# Designing a minibinder against the phosphatase NudJ

The target was the phosphatase NudJ from Gammaproteobacteria: MVTPDNWHPHVTVAALVERDGQFLLVEEWSRGRRVFNQPAGHVEPCETLIEACRRETLEETGWRVEPTAVLAVQRWHRPYSQHTYFRTVLIAEALEEKANAELDSDIIQAHWMSYDDIIRARASLRSPLVESTVATYLDGQCYPLSLLQDWG

The starting minibinder was: DEFFEILYIVDDDDDEDYLEVYVRLKDGKDEKDINLDSDDLSIVDIYEDKENGYYIVVVRLNALLQ

Folding the sequences together gives this model.
Amino acid sequence: MVTPDNWHPHVTVAALVERDGQFLLVEEWSRGRRVFNQPAGHVEPCETLIEACRRETLEETGWRVEPTAVLAVQRWHRPYSQHTYFRTVLIAEALEEKANAELDSDIIQAHWMSYDDIIRARASLRSPLVESTVATYLDGQCYPLSLLQDWG
Amino acid sequence: DEFFEILYIVDDDDDEDYLEVYVRLKDGKDEKDINLDSDDLSIVDIYEDKENGYYIVVVRLNALLQ
């Protein structure tokens, strides 16, 4: 199958937020199924990765977070559809939960889940990256935010 | 299952009738042992991710008869 002439990758960000051995996950509807993901989404025009991470986490969970490090940049290629995602995962600190936050329409609710909870929900994860992201964090991987440079 | 383990089930990006089923083969089995076909599902294609040690099985939901 030949990809379209206007093909481009998806540029996304995700937040890895850990508190007391639990991870902030978003339960959302996906084509009649309930799936779990880290707070995540596409970078919008004029946003930095850090700005996108704060915005997506607030919009999807009601939590204000502050990115402190870079966990990974993940390439996920779907071989049938030919979609490619470059997903920058930022480690972020949970600061506060906004009272009475209105969440995006597809969001069911946010959860604080242990790694064991995530593994038990494996078949309901949005992608394999959800599990691997937590595993990578638990292995101790992090890079300074200075890895990200904002020009313009 | 005796032949493979289902790891993940992921929606197709474009078509709601398609899913990607991530499977790991058990020792001594190969791709042809992945038997996900049923009255409700048809295998459309199979891809191997050698680096991560699993297969990505594209299935179509068999929703309609003529």

All structures and binding effects here were predicted by computer, not measured in a lab.

1. The first mutant swapped L to D at position 7, in the binder's first strand, where leucine only grazed target residues R122 and A123. The swap was predicted to be a wash, and the starting design remained the reference, the best design so far. D7 formed a salt bridge with R122, but the binder's R24 also came near that arginine, so repulsion may have offset the attraction.

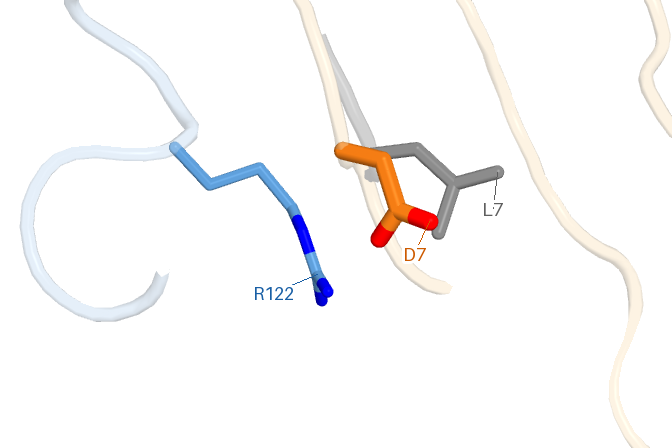
L to D at position 7 beside target R122, with the old side chain gray, the new one orange and the target blue. The close-ups each come from a single predicted structure, whose polar contacts are dashed; some don't hold up in repeat predictions, and the text doesn't count them.

2. Next came Y to V at position 18, in the second strand, where tyrosine rested against target Y80. The computed verdict was that the swap stabilized binding, and this mutant became the reference. V18 still touched Y80, so the contacts alone did not explain the gain. Valine favors strands and may have suited the backbone better.

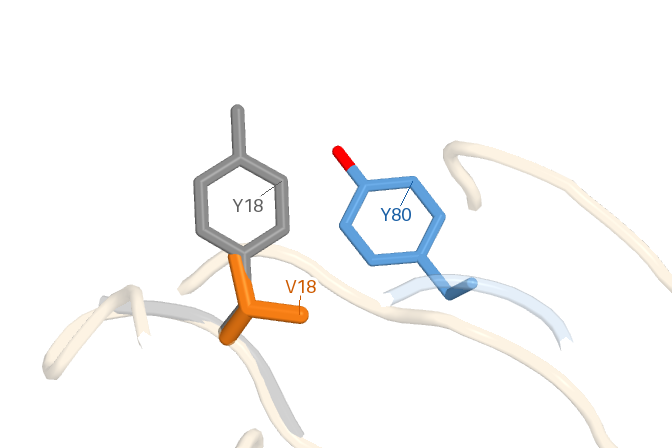
Y to V at position 18, next to target Y80.

3. This mutant combined Y to K at position 8, D to N at position 11 and V to I at position 44. Binder Y8 had lain against target R122, P128 and E131, hydrogen bonding to the last. Binder D11 had engaged target S30, R31, R33 and R78, while V44 touched target Y80. The result was modelled as a far looser binder than the reference and was dropped. No reliable bound structure emerged, and this mutant alone could not show which swap was responsible.

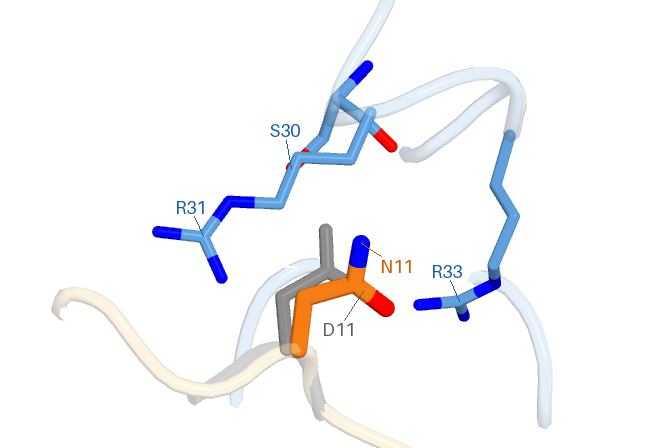
D to N at position 11, laid onto the reference pose near target S30, R31 and R33.

4. Position 18 changed again, from V to M, replacing the valine that leaned on target Y80. The prediction marked this swap as affinity-neutral, so V18 stayed. Methionine met the same ring, and its longer, more flexible side chain found no additional partner.

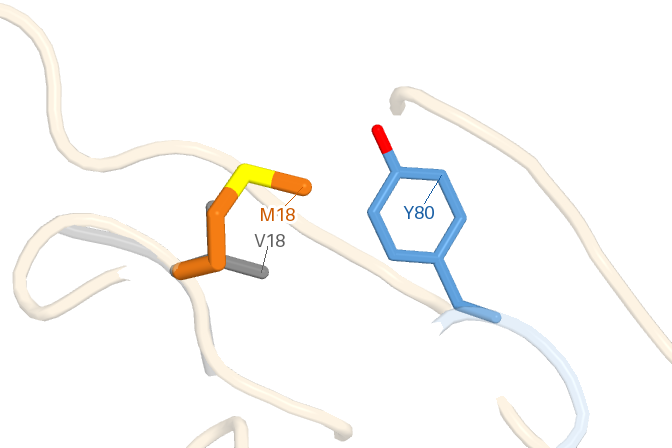
V to M at position 18, beside target Y80.

5. D to N at position 11 was then tried alone. The aspartate had a salt bridge to target R33, a hydrogen bond to S30, a backbone hydrogen bond with R78 and contact with R31. The mutant was predicted to bind about as tightly as before and was not kept. N11 retained the S30 and R78 bonds and added hydrogen bonds to R33 and the S30 backbone, which perhaps made up for the lost charge.

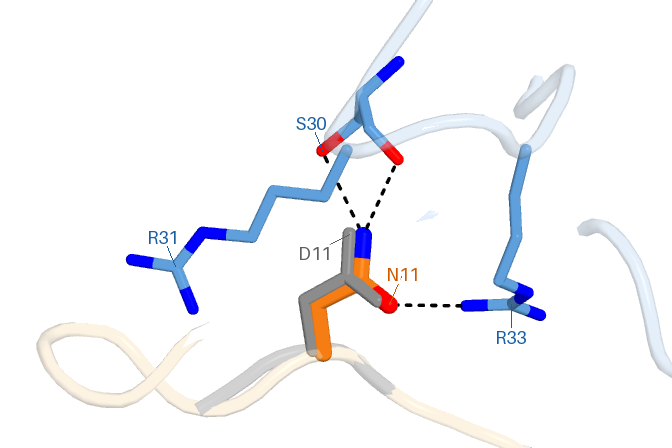
D to N at position 11, among target S30, R31 and R33.

6. V to I at position 44 also ran alone, in a binder loop that touched target Y80. Incorporating it was expected to leave affinity about the same, and the reference stood. Isoleucine kept the same contact. With two swaps from mutant 3 now harmless individually, suspicion fell on lysine at position 8, possibly repelled by target R122, though a combined effect remained possible.

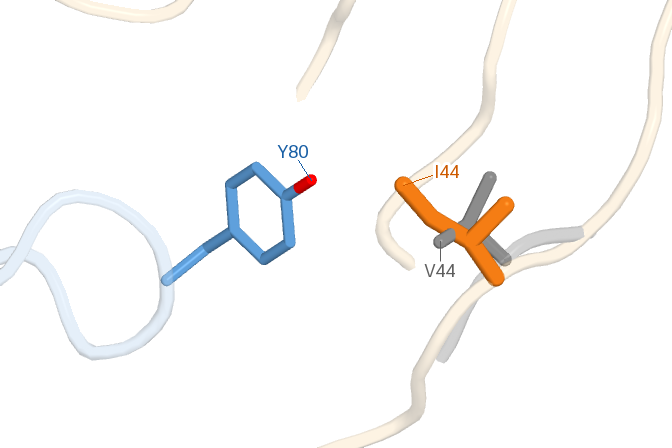
V to I at position 44, near target Y80.

7. Three swaps came together: D to E at position 11, D to M at position 13 and E to K at position 16. Binder D11 had paired with target R33, and E16 lay against target R31. Binder D13 had a salt bridge to target R78, hydrogen bonds to S81 and Y85, a backbone bond with R31 and contact with H83. The set was a predicted setback and was discarded. E11 paired with R31 instead, and K16 still touched that arginine, but M13 merely rested on H83 and Y85. Losing the polar network of D13 was a plausible cause, though no swap was isolated.

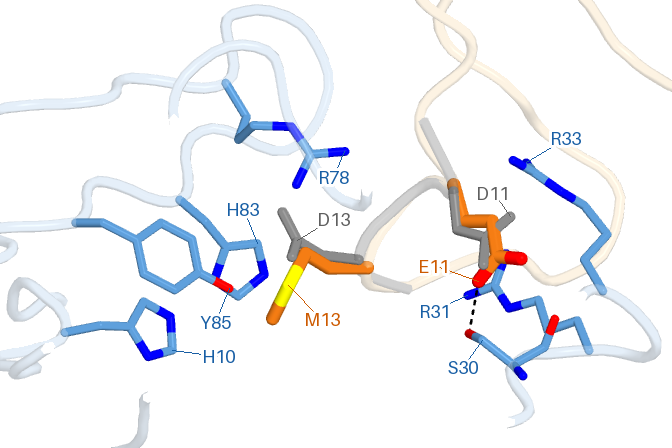
D to M at position 13 and D to E at position 11, with target residues including R31, R33, R78, H83 and Y85.

8. Y to L at position 8 replaced the ring that touched target R122 and P128 and hydrogen bonded to E131. The modelled verdict was neutral for binding, so Y8 remained. Leucine lost the hydrogen bond but settled against target A123, L125, S127 and P128. Nonpolar packing apparently served this patch about as well.

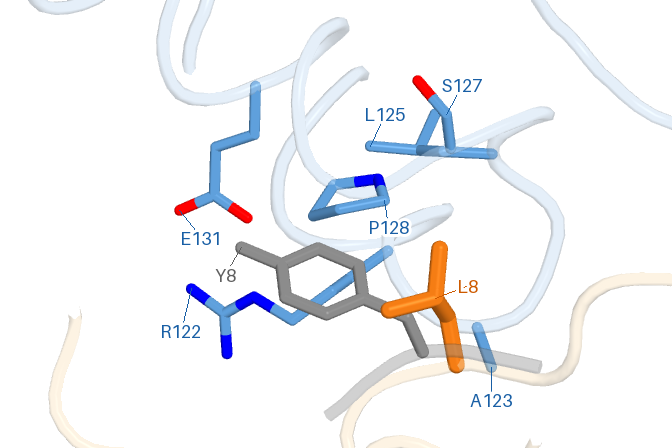
Y to L at position 8, with target R122, A123, L125, S127, P128 and E131.

9. The next mutant carried L to F at position 7, D to W at position 11 and Y to W at position 22. Binder L7 had brushed target R122 and A123, D11 had bonded with target S30, R33 and R78, and Y22 sat on target P128. It came out as a much looser predicted binder than the reference and was set aside. F7 skimmed R122 and W22 stayed on P128. W11 kept the backbone bond with R78 but traded its other polar links for packing against R33. Backbone bonds from binder I9 and D12 to target R33 and R31 also vanished, suggesting that bulk at position 11 disturbed its neighbors, although the other swaps may have contributed.

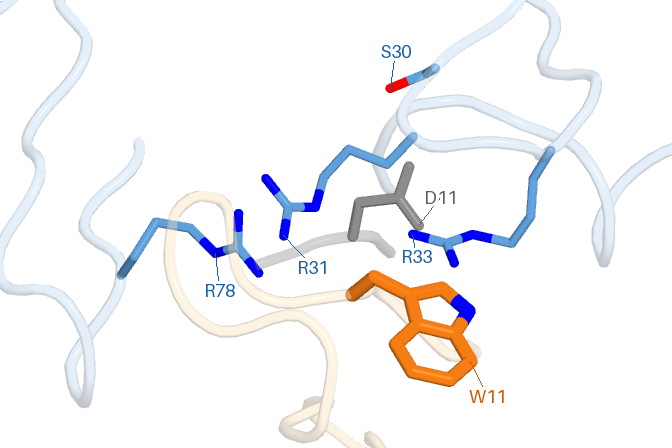
D to W at position 11, with target S30, R31, R33 and R78.

10. D to E at position 15 lengthened a loop residue that shared a backbone hydrogen bond with target R31. The swap was labelled affinity-neutral in the prediction and was not adopted. E15 kept that bond and added one to target Y80, which binder D12 now touched too. The extra contacts brought no evident benefit, perhaps because holding a flexible side chain still has a cost.

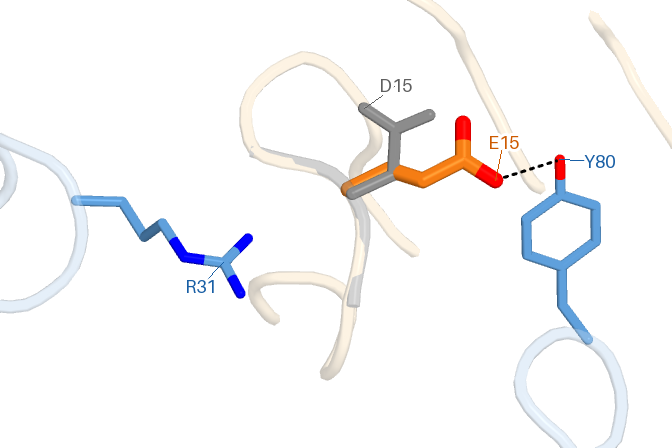
D to E at position 15, with target R31 and Y80.

11. This mutant joined L to P at position 7, I to L at position 9 and Y to Q at position 22. Binder L7 had lightly met target R122 and A123, I9 had a backbone bond with target R33, and Y22 lay on target P128. The sequence was predicted to bind far more loosely and was dropped. It gave no trustworthy pose from which to read contacts. Proline lacks a backbone amide hydrogen and might have disrupted the first strand, but the other swaps could not be cleared.

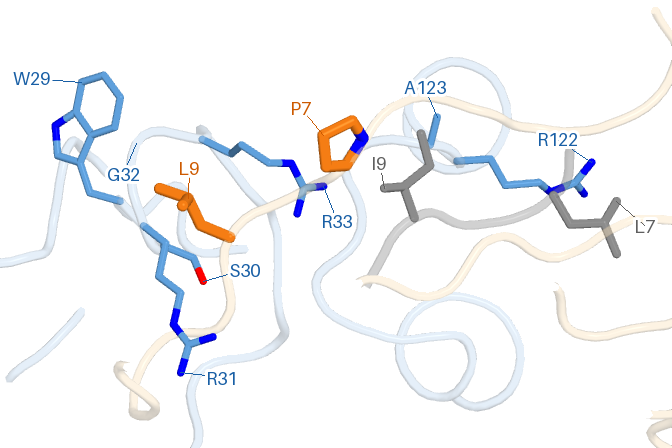
I to L at position 9 and L to P at position 7, laid onto the reference pose near target W29 through R33, R122 and A123.

12. L to D at position 7 returned alongside E to D at position 16 and E to Q at position 20. Binder L7 had grazed target R122 and A123, E16 touched target R31, and E20 formed a salt bridge with target R78. Incorporating all three left computed affinity essentially unaltered, and the reference held. D16 gained a salt bridge to R31, Q20 hydrogen bonded to R78, and D7 met R122. Binder R24 again approached R122, and D13 lost its packing against target Y85, so gains and losses may have balanced.

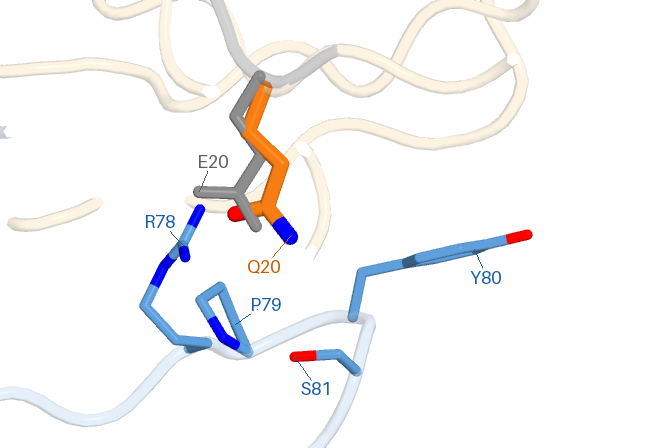
E to Q at position 20, facing target R78, P79, Y80 and S81.

13. L to F at position 7 was tested by itself, replacing the leucine at the fringe of target R122 and A123. It was likely a wash for predicted binding, and L7 stayed. The ring lay against R122, and binder R60 gained a hydrogen bond to target Y80. This pointed to one or both tryptophans as the likelier trouble in mutant 9.

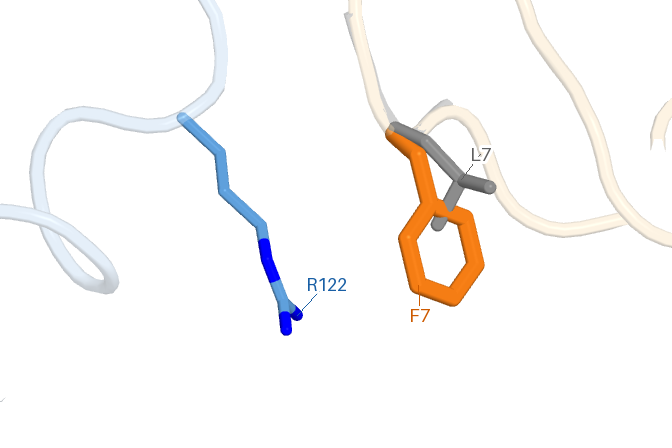
L to F at position 7, beside target R122.

14. D to N at position 11 was combined with two swaps in the fifth strand, Y to W at position 54 and V to P at position 58. Binder D11 had engaged target S30, R31, R33 and R78, Y54 had no lasting target contact, and V58 touched target Y80. The predicted verdict was stabilizing for binding, and all three swaps entered the reference. N11 hydrogen bonded as in mutant 5, W54 reached target P128, and P58 stayed on Y80, now joined by binder D12. Since N11 alone had been neutral, the gain probably involved W54, P58 or both, perhaps through added packing between aromatic and proline rings.

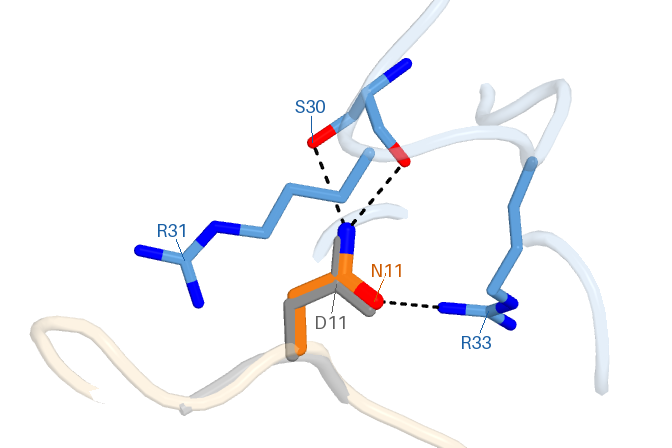
D to N at position 11, shown with target S30, R31 and R33.

15. The next swaps were D to E at position 12, E to D at position 20 and I to V at position 56. Binder D12 had contacted target R31 and Y80, E20 paired with target R78, and I56 rested on target P79. The mutant was computed to be a far looser binder than the reference and was discarded. D20 kept the salt bridge, but E12 left Y80 and V56 fell out of contact. Binder D13 lost packing on target S81, and D15 its backbone bond with R31, although binder D45 gained a hydrogen bond to Y80. Each swap preserved charge, so side-chain length seemed to matter at one or more of these sites.

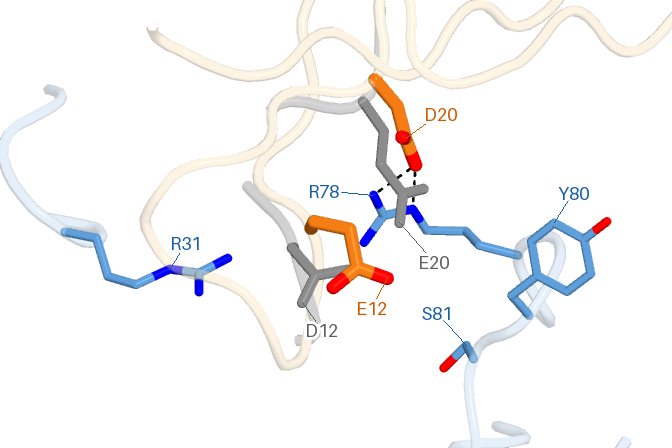
D to E at position 12 and E to D at position 20, with target R31, R78, Y80 and S81.

16. Another mutant brought E to A at position 16, E to R at position 20 and Y to F at position 47. Binder E16 had leaned on target R31, E20 had its salt bridge to target R78, and Y47 covered target P79 and Y80. The prediction marked the set as strongly affinity-reducing, and it was not kept. F47 preserved its contacts, but A16 hardly reached R31, and R20 put a positive charge beside R78 while bonding to the P79 backbone. Binder V10, D12 and D13 lost packing on target W76, Y80 and S81, respectively. Charge repulsion was a reasonable suspect, though R20 was never tested alone.

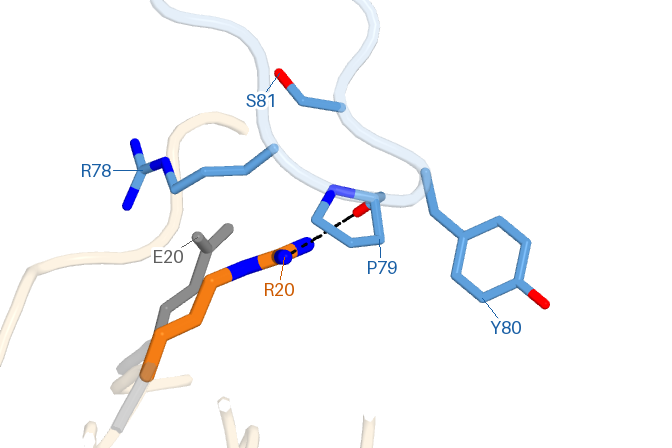
E to R at position 20, facing target R78, P79, Y80 and S81.

17. Three loop swaps followed: S to D at position 38, V to I at position 44 and L to P at position 64. Of the old residues, only V44 had a steady partner, target Y80. Incorporating them was not expected to alter affinity appreciably, and the reference stayed. I44 still touched Y80, while D38 and P64 made no lasting contact, which probably explained the indifference.

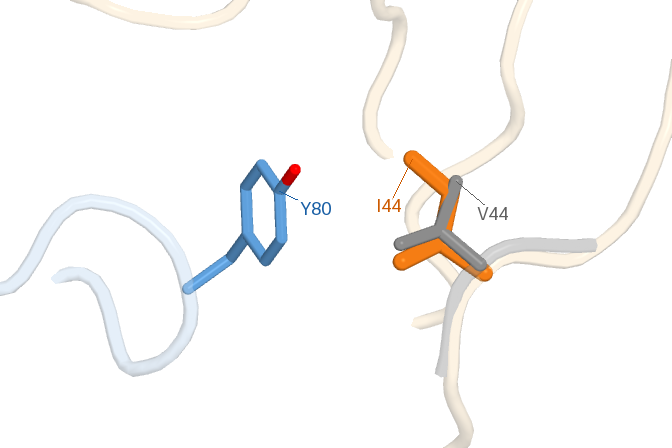
V to I at position 44, alongside target Y80.

The best predicted binder was mutant 14, which carried V18 from mutant 2 together with N11, W54 and P58. It improved on the start and had a confidently modelled interface.

Its sequence was: DEFFEILYIVNDDDDEDVLEVYVRLKDGKDEKDINLDSDDLSIVDIYEDKENGWYIVPVRLNALLQ

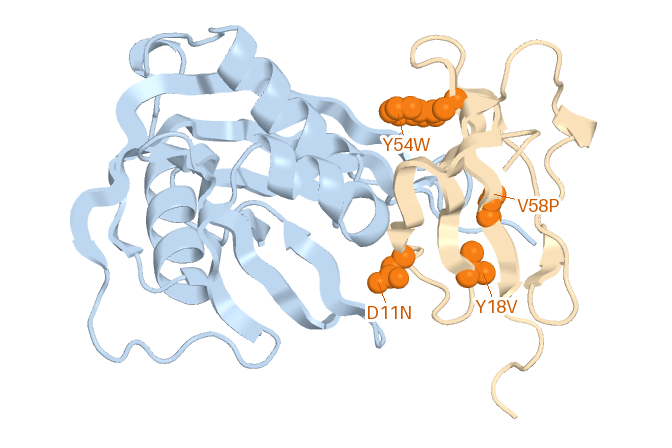
The whole final complex, with the target pale blue, the binder pale orange and side chains that differ from the start as orange spheres.

The predictions favored a polar strand end and an acidic loop facing NudJ's R31, R33 and R78. Binder position 11 suited a compact hydrogen-bonding residue, D or N. Binder D13 tied together target R78, S81 and Y85, while positions 9, 12 and 15 supplied backbone bonds. Position 20 met R78 with glutamate, and glutamine was tolerated in one combination.

Around that polar center, they favored nonpolar packing on the target's rings. Binder V10 met target W76, and Y or L at position 8 joined Y22 and W54 on target P128. Target P79 and Y80 were covered by binder Y47, I56 and P58, with V or I at 44 and V or M in preference to Y at 18. Position 7 accepted L, D or F.

The predictions disfavored mutants with positive charge at binder positions 8, 16 or 20, proline at 7, tryptophans at 11 and 22, methionine at 13, or altered lengths at 12, 20 and 56. Each warning came from combined swaps, so these are suspects to avoid rather than proven causes.